Client: The target is a Streptomyces 4'-phosphopantetheinyl transferase family protein, or one domain of it: MGVDLERVRPMDVSSLAPGVLSAGERRHLGEVPPEFRPAEFLRCWTRKEAVVKASGIGIEAELGAIDVTPGQDCAEVNHKVPGCEFGSWSVTDLPARADLISAIAVPARS

My starting design is a 92-residue minibinder: SKRMIKLKNKLKEAVKKLINSPEVDDDDLFDLKATFYALLGPLRGSPHRKEFKELYREIISVIENGYDKEELKELLDYMNKFFKEIEEEEEN

The predicted pose of the binder on its target:
């Protein structure tokens, strides 16, 4: 399993998004009011990082290719890494303080 | 491009902030990681992409294994040279 936790804060989302988000995730972000875009970016980021940590791939991950379905309460992610037993992950947001965003990735089914 | 220049500067600043912080700052670590990933796209197809990923691994390893500031300074110097070489190649 993998977990990631980030503090919500101002950031330059427009410079980060092209390399981190899928095209669909970027379009979704553009529909979110500007004041909420950092939090929505971090929702995507924490879900992706949870999967990357759970799979053990590290920097070899193509984050833009991992679609974490930000418009849904949870995501089923196909992400198969050589040497990893699991190729599918169930990703959900964890309860946290209002200024924190967190996600957990667990094997969906083997 | 303006985005690539901005990201290169952001990455260098994240490393500098980590060097100057007595403990690992989680916001600075996020800035480091996210900016590294954001720069992978512009480096697609570049022969330098593999070396860039290795630089990430080395920096993360230093942070996780003792947080040696002199090693981080050496890696920052290496990063500056790495980007300068790429910029010179793009001019040709």
């Amino acid at each position: 399993m993998g977990v990631d936790l980030e503090r919500v804060r101002p950031m330059d989302v427009s410079s980060l998004a092209p390399g981190v988000l899928s095209a669909g995730e970027r379009r979704h972000l553009g529909e979110v009011p500007p004041e909420f875009r950092p939090a929505e970016f971090l929702r995507c980021w924490t879900r992706k990082e949870a999967v990357v940590k759970a799979s053990g791939i590290g920097i070899e991950a193509e984050l833009g290719a991992i679609d974490v379905t930000p418009g849904q309460d949870c995501a089923e992610v196909n992400h198969k890494v050589p040497g990893c037993e699991f190729g599918s992950w169930s990703v959900t947001d964890l309860p946290a303080r209002a200024d924190l965003i967190s996600a957990i990735a667990v094997p969906a089914r083997s | 491009s303006k985005r690539m220049i901005k990201l290169k500067n952001k990455l260098k600043e994240a490393v500098k902030k980590l060097i100057n912080s007595p403990e690992v700052d989680d916001d600075d670590l996020f800035d480091l990681k996210a900016t590294f990933y954001a720069l992978l796209g512009p480096l697609r197809g570049s022969p330098h992409r593999k070396e860039f990923k290795e630089l990430y691994r080395e920096i993360i390893s230093v942070i996780e294994n003792g947080y040696d500031k002199e090693e981080l300074k050496e890696l920052l110097d290496y990063m500056n040279k790495f980007f300068k070489e790429i910029e010179e190649e793009e001019e040709n």

Where do they meet?

Consultant: Binder helix 1 lies along target Asp12, Ser15 and Pro18. Helix 2 runs from target Arg7 and Arg9 across a hydrophobic patch of Met11, Leu16, Leu42 and Trp45. Helix 3 meets the target loop bearing Ile59, Glu60 and Glu62. All structures and outcomes here are model predictions, plausible but untested. Each mutant is built on and compared with the template, the best design so far.

Client: What would you expect Asp31→Tyr with Leu40→Met to do to binding?

Consultant: Probably weaken it greatly. Tyr31 gives up the salt bridge to target Arg9 and only grazes target Leu16, while binder Asp27 loses its backbone hydrogen bond to Arg9. Met40 still meets target Ile59, so I suspect the missing acid.

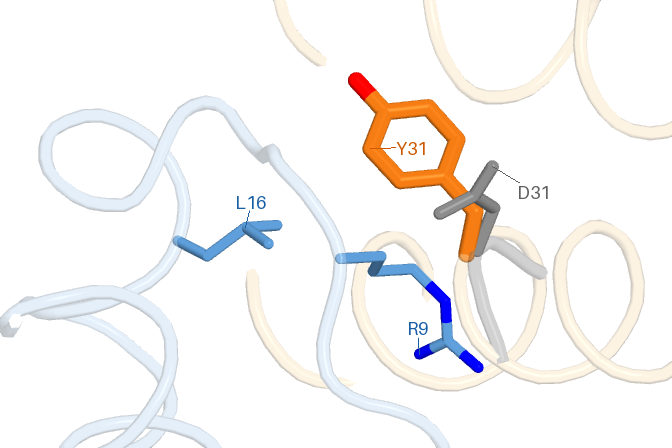
Asp31→Tyr near target Arg9 and Leu16, with the old side chain gray, the new one orange and target residues blue. Dashes in these pictures mark polar contacts in a single prediction; the text counts only contacts that most of the models share.

Client: Is Asp27→Glu with Ala38→Phe an improvement?

Consultant: No, a large predicted step backward. Asp27 pairs with target Arg7 and Arg9, and Ala38 rests on target Leu16. The mutant cannot be placed reliably, so it offers no contacts to explain the loss.

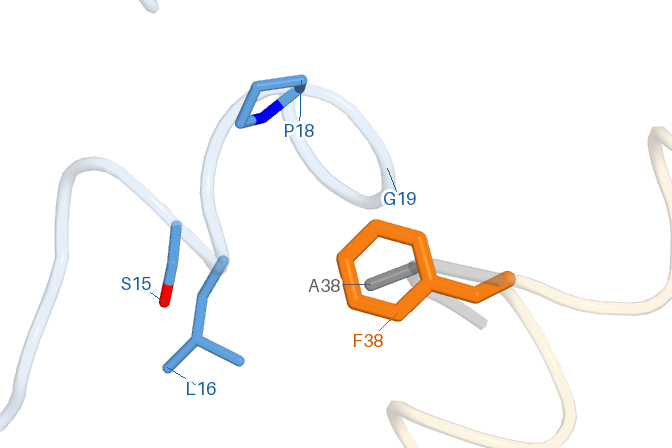
Ala38→Phe near target Ser15, Leu16, Pro18 and Gly19.

Client: Does Leu7→Ile with Lys53→Phe bind more tightly or more loosely?

Consultant: Much more loosely, by prediction. Ile7 has less contact with target Ser15. Phe53 touches target Ile59 but loses the salt bridge to target Glu60, and binder Tyr37, Leu40 and Tyr56 all leave Ile59. The ring may disturb the packing there.

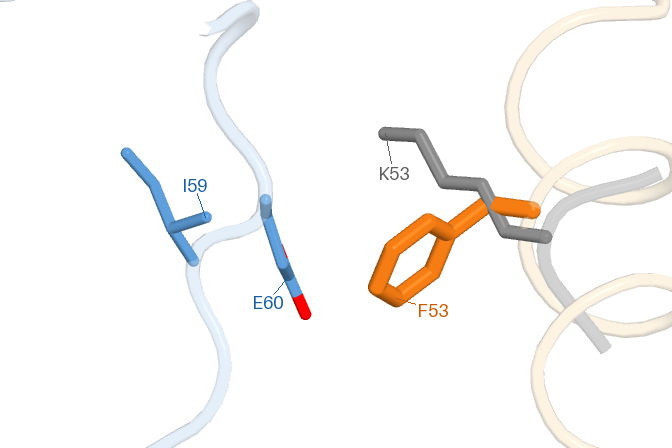
Lys53→Phe beside target Ile59 and Glu60.

Client: Phe30→Met with Leu40→Ala: gain, loss or wash?

Consultant: A predicted wash. Met30 keeps target Glu6, Met11, Leu42 and Trp45, though not Arg9 or Phe41. Ala40 no longer reaches target Ile59, and binder Arg44 parts from target Glu62. Either these contacts are dispensable or the mutations offset each other.

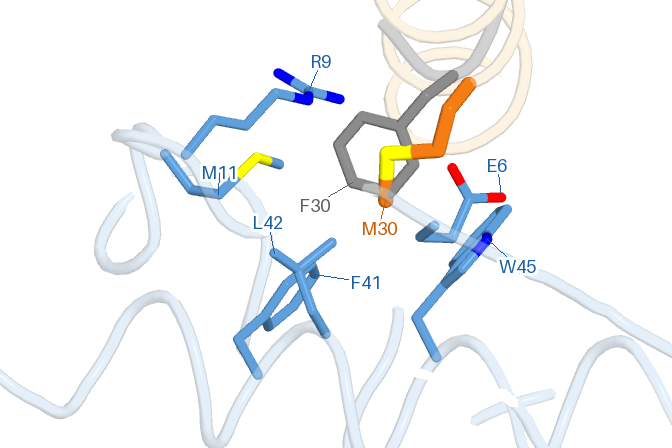
Phe30→Met among target Glu6, Arg9, Met11, Phe41, Leu42 and Trp45.

Client: What is the expected outcome of Lys6→Ile with Asp27→Glu?

Consultant: Likely comparable to the template. Ile6 forfeits the salt bridge to target Asp12. Glu27 pairs with target Arg9 but not Arg7, and binder Asp31 lets go of Arg9. Since glutamate seems tolerable here, Phe38 is the likelier cause of the earlier large loss, perhaps through crowding.

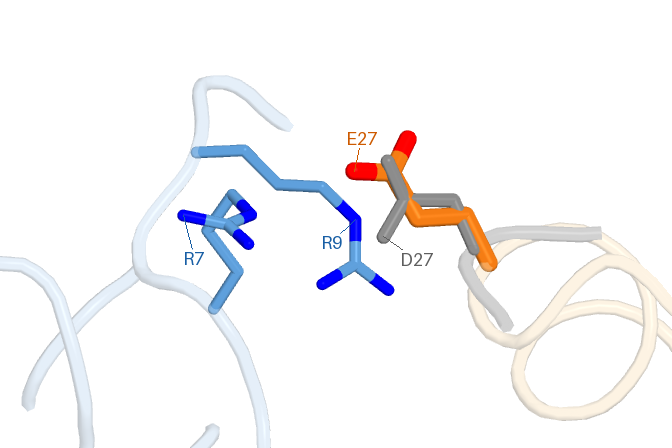
Asp27→Glu beside target Arg7 and Arg9.

Client: What should Arg3→Trp with Lys53→Arg do to binding?

Consultant: Probably weaken it. Trp3 retains the hydrogen bond to target Ser15's backbone and the contact with Pro18. Arg53 keeps target Glu60, adding a salt bridge to Glu62 and a hydrogen bond to Ile59's backbone. The contacts don't explain this decline.

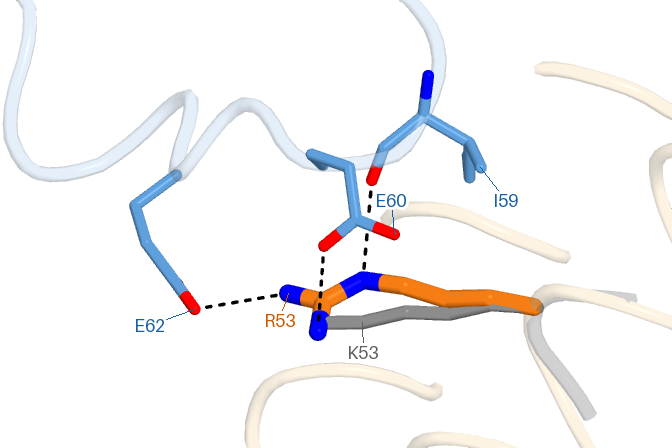
Lys53→Arg with target Ile59, Glu60 and Glu62.

Client: Does Lys6→Arg with Lys10→Met improve on the template?

Consultant: Yes, a predicted improvement, and it becomes the template. Arg6 preserves the salt bridge to target Asp12. Where Lys10 only brushes target Leu16, Met10 lies against both Leu16 and Asp12. An uncharged chain plausibly suits this edge of the hydrophobic patch, though either mutation could contribute.

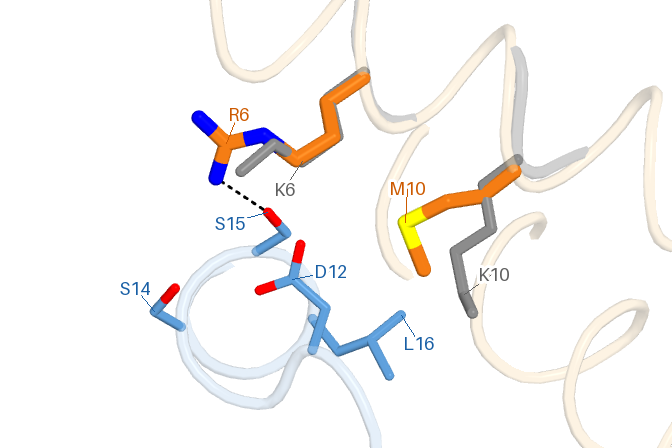
Lys6→Arg and Lys10→Met near target Asp12, Ser14, Ser15 and Leu16.

Client: Tighter or looser with Tyr37→Trp and Ala38→Val?

Consultant: Far looser, as modelled. Trp37 still contacts target Trp45, Ile59 and Leu63 but loses the hydrogen bond to Gly58's backbone. Val38 stays on target Leu16, while binder Met10 comes off Leu16 and Asp12. Extra bulk may be prying the surfaces apart.

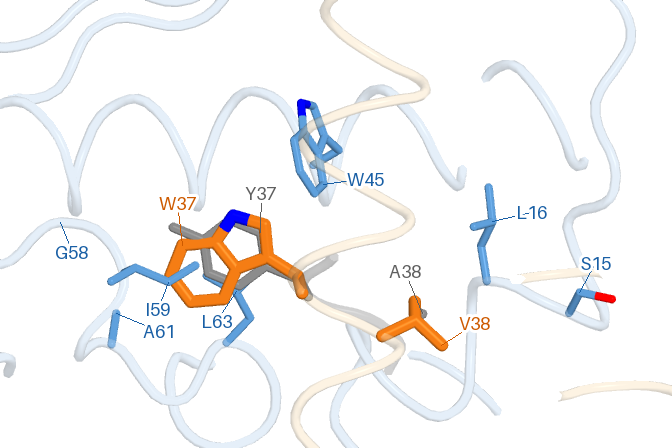
Tyr37→Trp and Ala38→Val near target Leu16, Trp45, Gly58, Ile59 and Leu63.

Client: Is Phe30→Ala with Arg49→Asn a gain, a loss or a wash?

Consultant: A wash, by prediction. Ala30 sheds most of the ring's hydrophobic contact, and Asn49 drops the salt bridge to target Glu62. The contacts would suggest a loss, so neither original side chain appears essential.

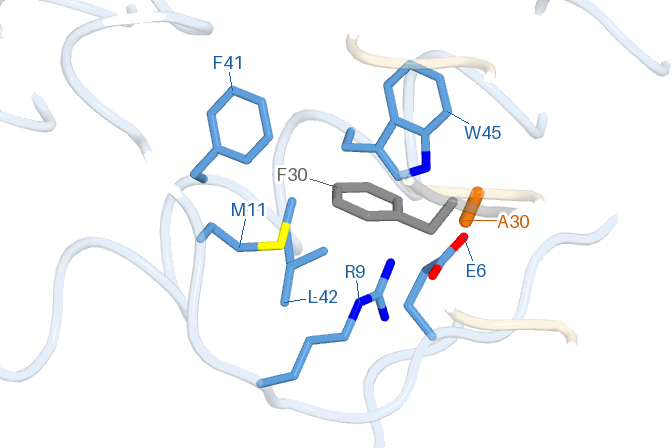
Phe30→Ala facing target Met11, Phe41, Leu42 and Trp45.

Client: What do you expect from Asp27→His with Leu40→Phe?

Consultant: Likely much impaired. His27 keeps the backbone hydrogen bond to target Arg9 but has no salt bridge to it or to Arg7. Phe40 hardly reaches target Ile59, and binder Tyr37 loses its bond to target Gly58. Lost charge pairing and an ill-fitting ring could both matter.

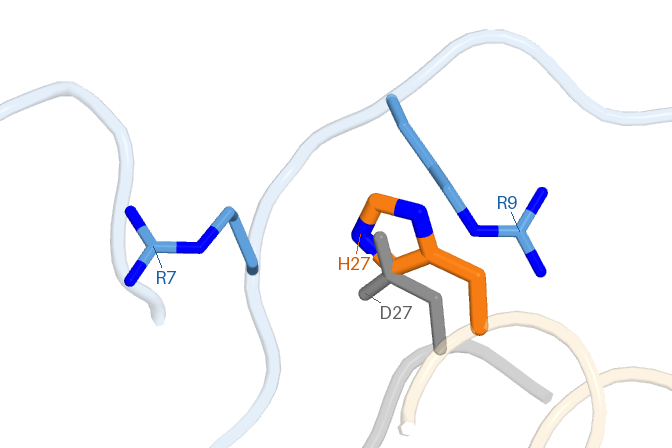
Asp27→His beside target Arg7 and Arg9.

Client: How would Arg3→Tyr with Lys53→Trp affect binding strength?

Consultant: Probably reduce it sharply. Tyr3 preserves the contacts with target Ser15 and Pro18. Trp53 trades target Glu60 for Gly58, and binder Tyr37 and Leu40 slip off target Ile59. The resemblance to the Phe53 mutant makes the ring at 53 my main suspect.

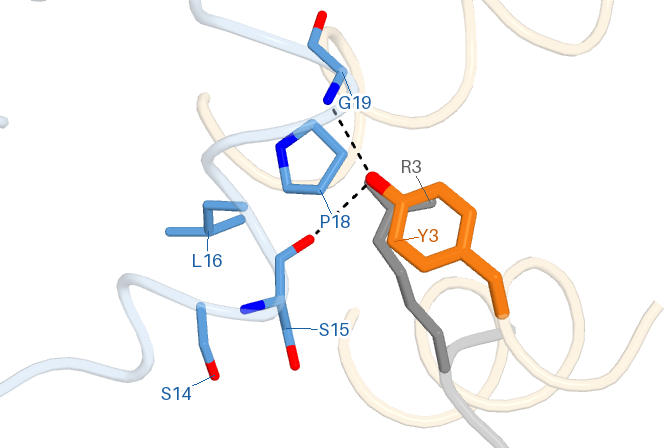
Arg3→Tyr near target Ser14, Ser15, Leu16, Pro18 and Gly19.

Client: Is Arg3→Ala with Asp27→Leu any better?

Consultant: No, it is a predicted step backward. Ala3 gives up target Ser15 and Pro18. Leu27 stays against target Arg9 but cannot pair with its charge or with Arg7's. Either loss could be responsible.

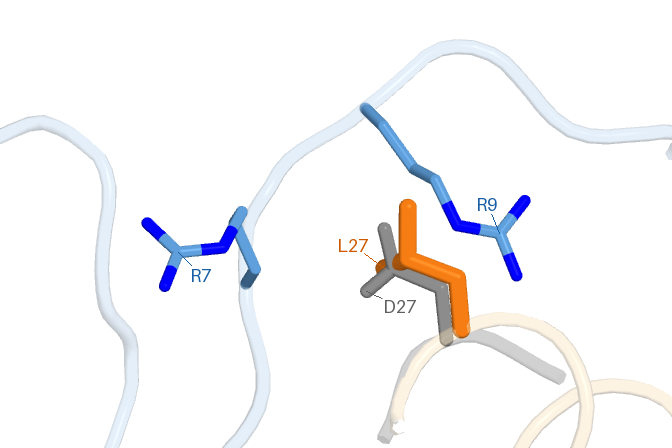
Asp27→Leu beside target Arg7 and Arg9.

Client: Would Phe30→Trp with Tyr37→Leu bind more tightly or more loosely?

Consultant: More loosely, the prediction says. Trp30 stays in the hydrophobic patch and adds target Leu16. Leu37 keeps target Trp45 and Leu63 but loses Gly58 and Ile59, and binder Leu40 and Lys53 also leave Ile59. A ring at 37 may help organize that cluster.

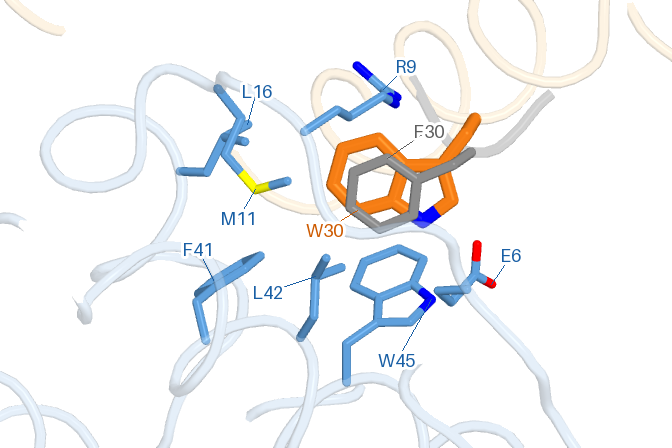
Phe30→Trp among target Met11, Leu16, Phe41, Leu42 and Trp45.

Client: Quick check on Phe30→Met with Gly41→Ala: gain, loss or wash?

Consultant: A predicted gain, making this the template. Met30 covers Phe30's contacts except target Phe41. Binder Ala41 lightly touches target Gly19, where glycine makes no lasting contact. Alanine also favors helices, so it may steady helix 2, but neither mutation is tried alone.

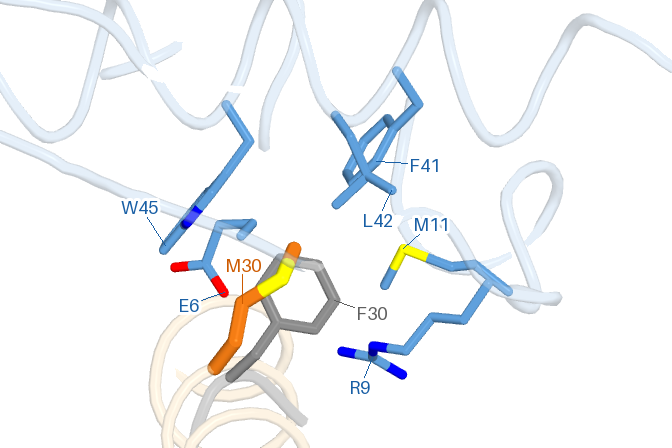
Phe30→Met among target Glu6, Met11, Phe41, Leu42 and Trp45.

Client: What is the outlook for Asp26→Arg with Tyr37→Phe?

Consultant: Likely level with the template, which stays. Position 26 only skims target Glu6 either way. Phe37 loses the hydrogen bond to target Gly58 yet keeps Trp45, Ile59 and Leu63, suggesting the ring matters more than the hydroxyl.

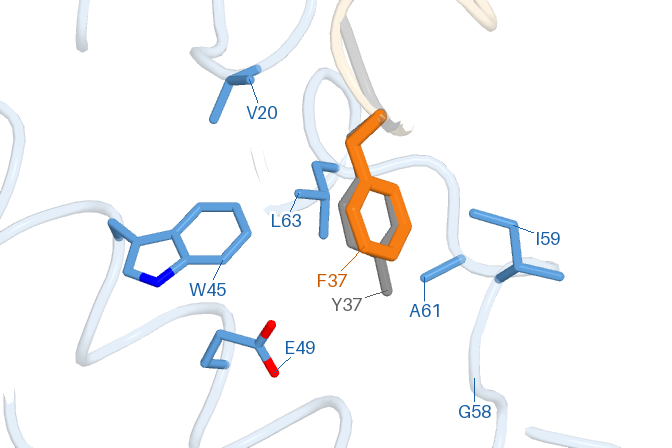
Tyr37→Phe among target Trp45, Gly58, Ile59 and Leu63.

Client: What would Lys33→Leu with Ala34→Ile do?

Consultant: Probably weaken binding. Leu33 stays on target Trp45 but loses the template's salt bridge to target Glu49. Ile34 adds target Met11 and Phe41, while binder Met30 loses target Met11 and Leu42. The larger residue may simply displace its neighbor.

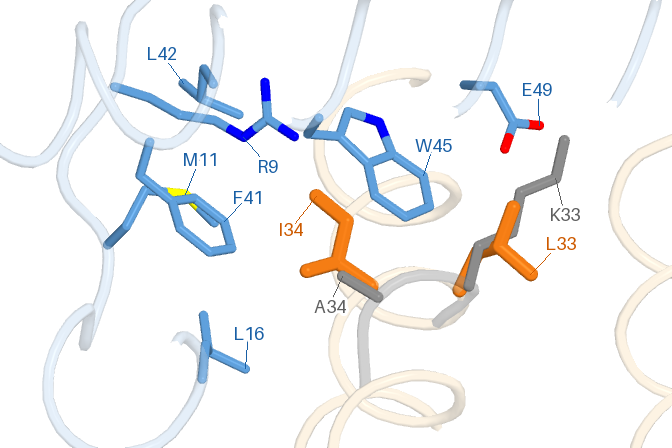
Ala34→Ile and Lys33→Leu near target Met11, Leu16, Phe41, Trp45 and Glu49.

Client: Is Lys53→Tyr with Tyr56→Leu an improvement?

Consultant: No, a large predicted setback. Both still touch target Ile59, but the salt bridge to target Glu60 goes. Binder Tyr37, Leu40 and Arg44 also lose their links to target Gly58, Ile59 and Glu62, respectively. Again a ring at 53 accompanies disruption along this loop.

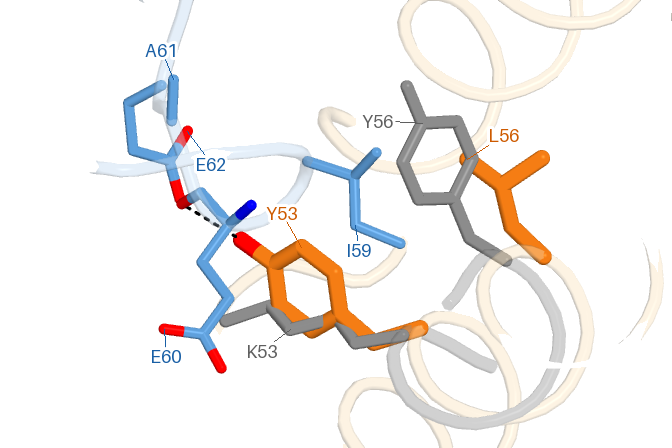
Lys53→Tyr and Tyr56→Leu beside target Ile59, Glu60, Ala61 and Glu62.

Client: Does Asp26→Lys with Asp27→Trp tighten or loosen binding?

Consultant: It is predicted to loosen it greatly. Lys26 only grazes target Leu5. Trp27 spreads over target Leu5, Glu6, Arg7 and Arg9 but loses the salt bridges and backbone hydrogen bond. Broader contact apparently cannot replace them.

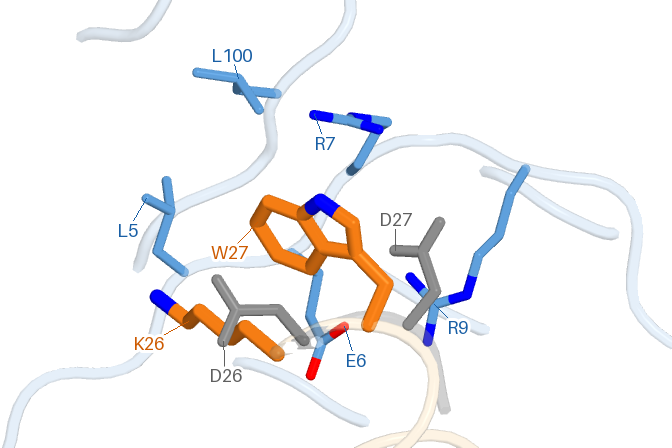
Asp27→Trp and Asp26→Lys near target Leu5, Glu6, Arg7 and Arg9.

Client: Ala41→Met with Lys53→Asn: gain, loss or wash?

Consultant: A predicted loss. Met41 makes fuller contact with target Gly19, but Asn53, short and neutral, loses target Glu60 and scarcely reaches Ile59. That could outweigh anything Met41 adds.

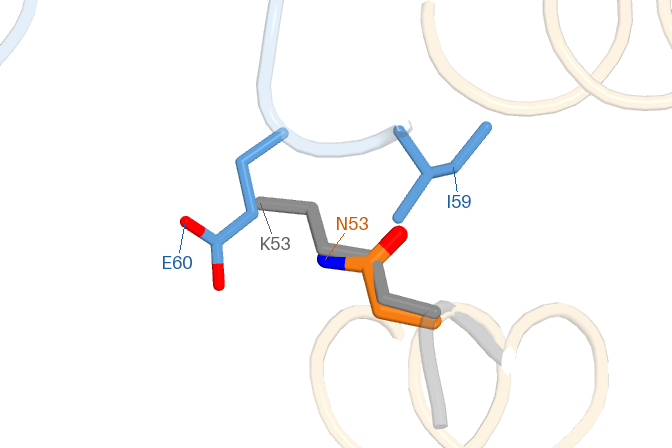
Lys53→Asn beside target Ile59 and Glu60.

Client: Which design is best overall?

Consultant: The one carrying Lys6→Arg, Lys10→Met, Phe30→Met and Gly41→Ala. It is predicted to bind better than the start, with a confidently modelled interface: SKRMIRLKNMLKEAVKKLINSPEVDDDDLMDLKATFYALLAPLRGSPHRKEFKELYREIISVIENGYDKEELKELLDYMNKFFKEIEEEEEN

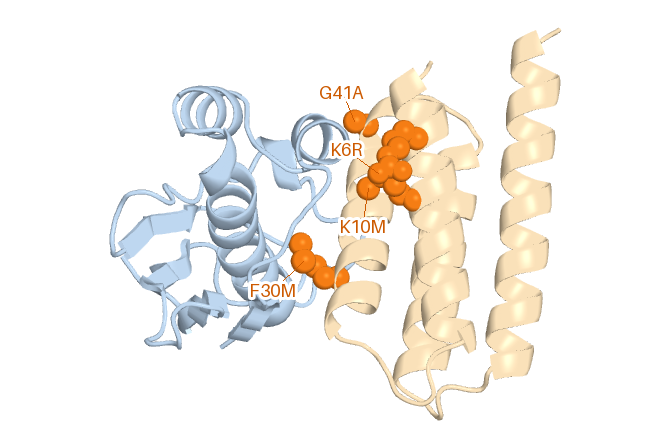
The final complex, with the target pale blue, the binder pale orange and side chains that differ from the start as orange spheres.

Client: What does this target want from a binder?

Consultant: The mutations come in pairs, so single-position lessons are inferences. The predictions favor a hydrophobic center flanked by matched charges. At one end, they favor acids at binder positions 27 and 31, facing target Arg7 and Arg9. At the other, they favor Lys53, whose chain lies along target Ile59 while its charge meets Glu60.

In between, they favor tyrosine or phenylalanine at 37 against target Trp45, Ile59 and Leu63, alanine at 34, 38 and 41, and Lys33 near target Glu49. On helix 1, they favor Arg3 at target Ser15, and Arg6 with Met10 over target Asp12 and Leu16. Position 30 is permissive, with methionine in the best design.

They disfavor rings at 53, losing the acid at 27, and extra bulk at 34, 37 or 38. Added contacts often fail to help, especially when a salt bridge or a neighbor's packing is lost in exchange.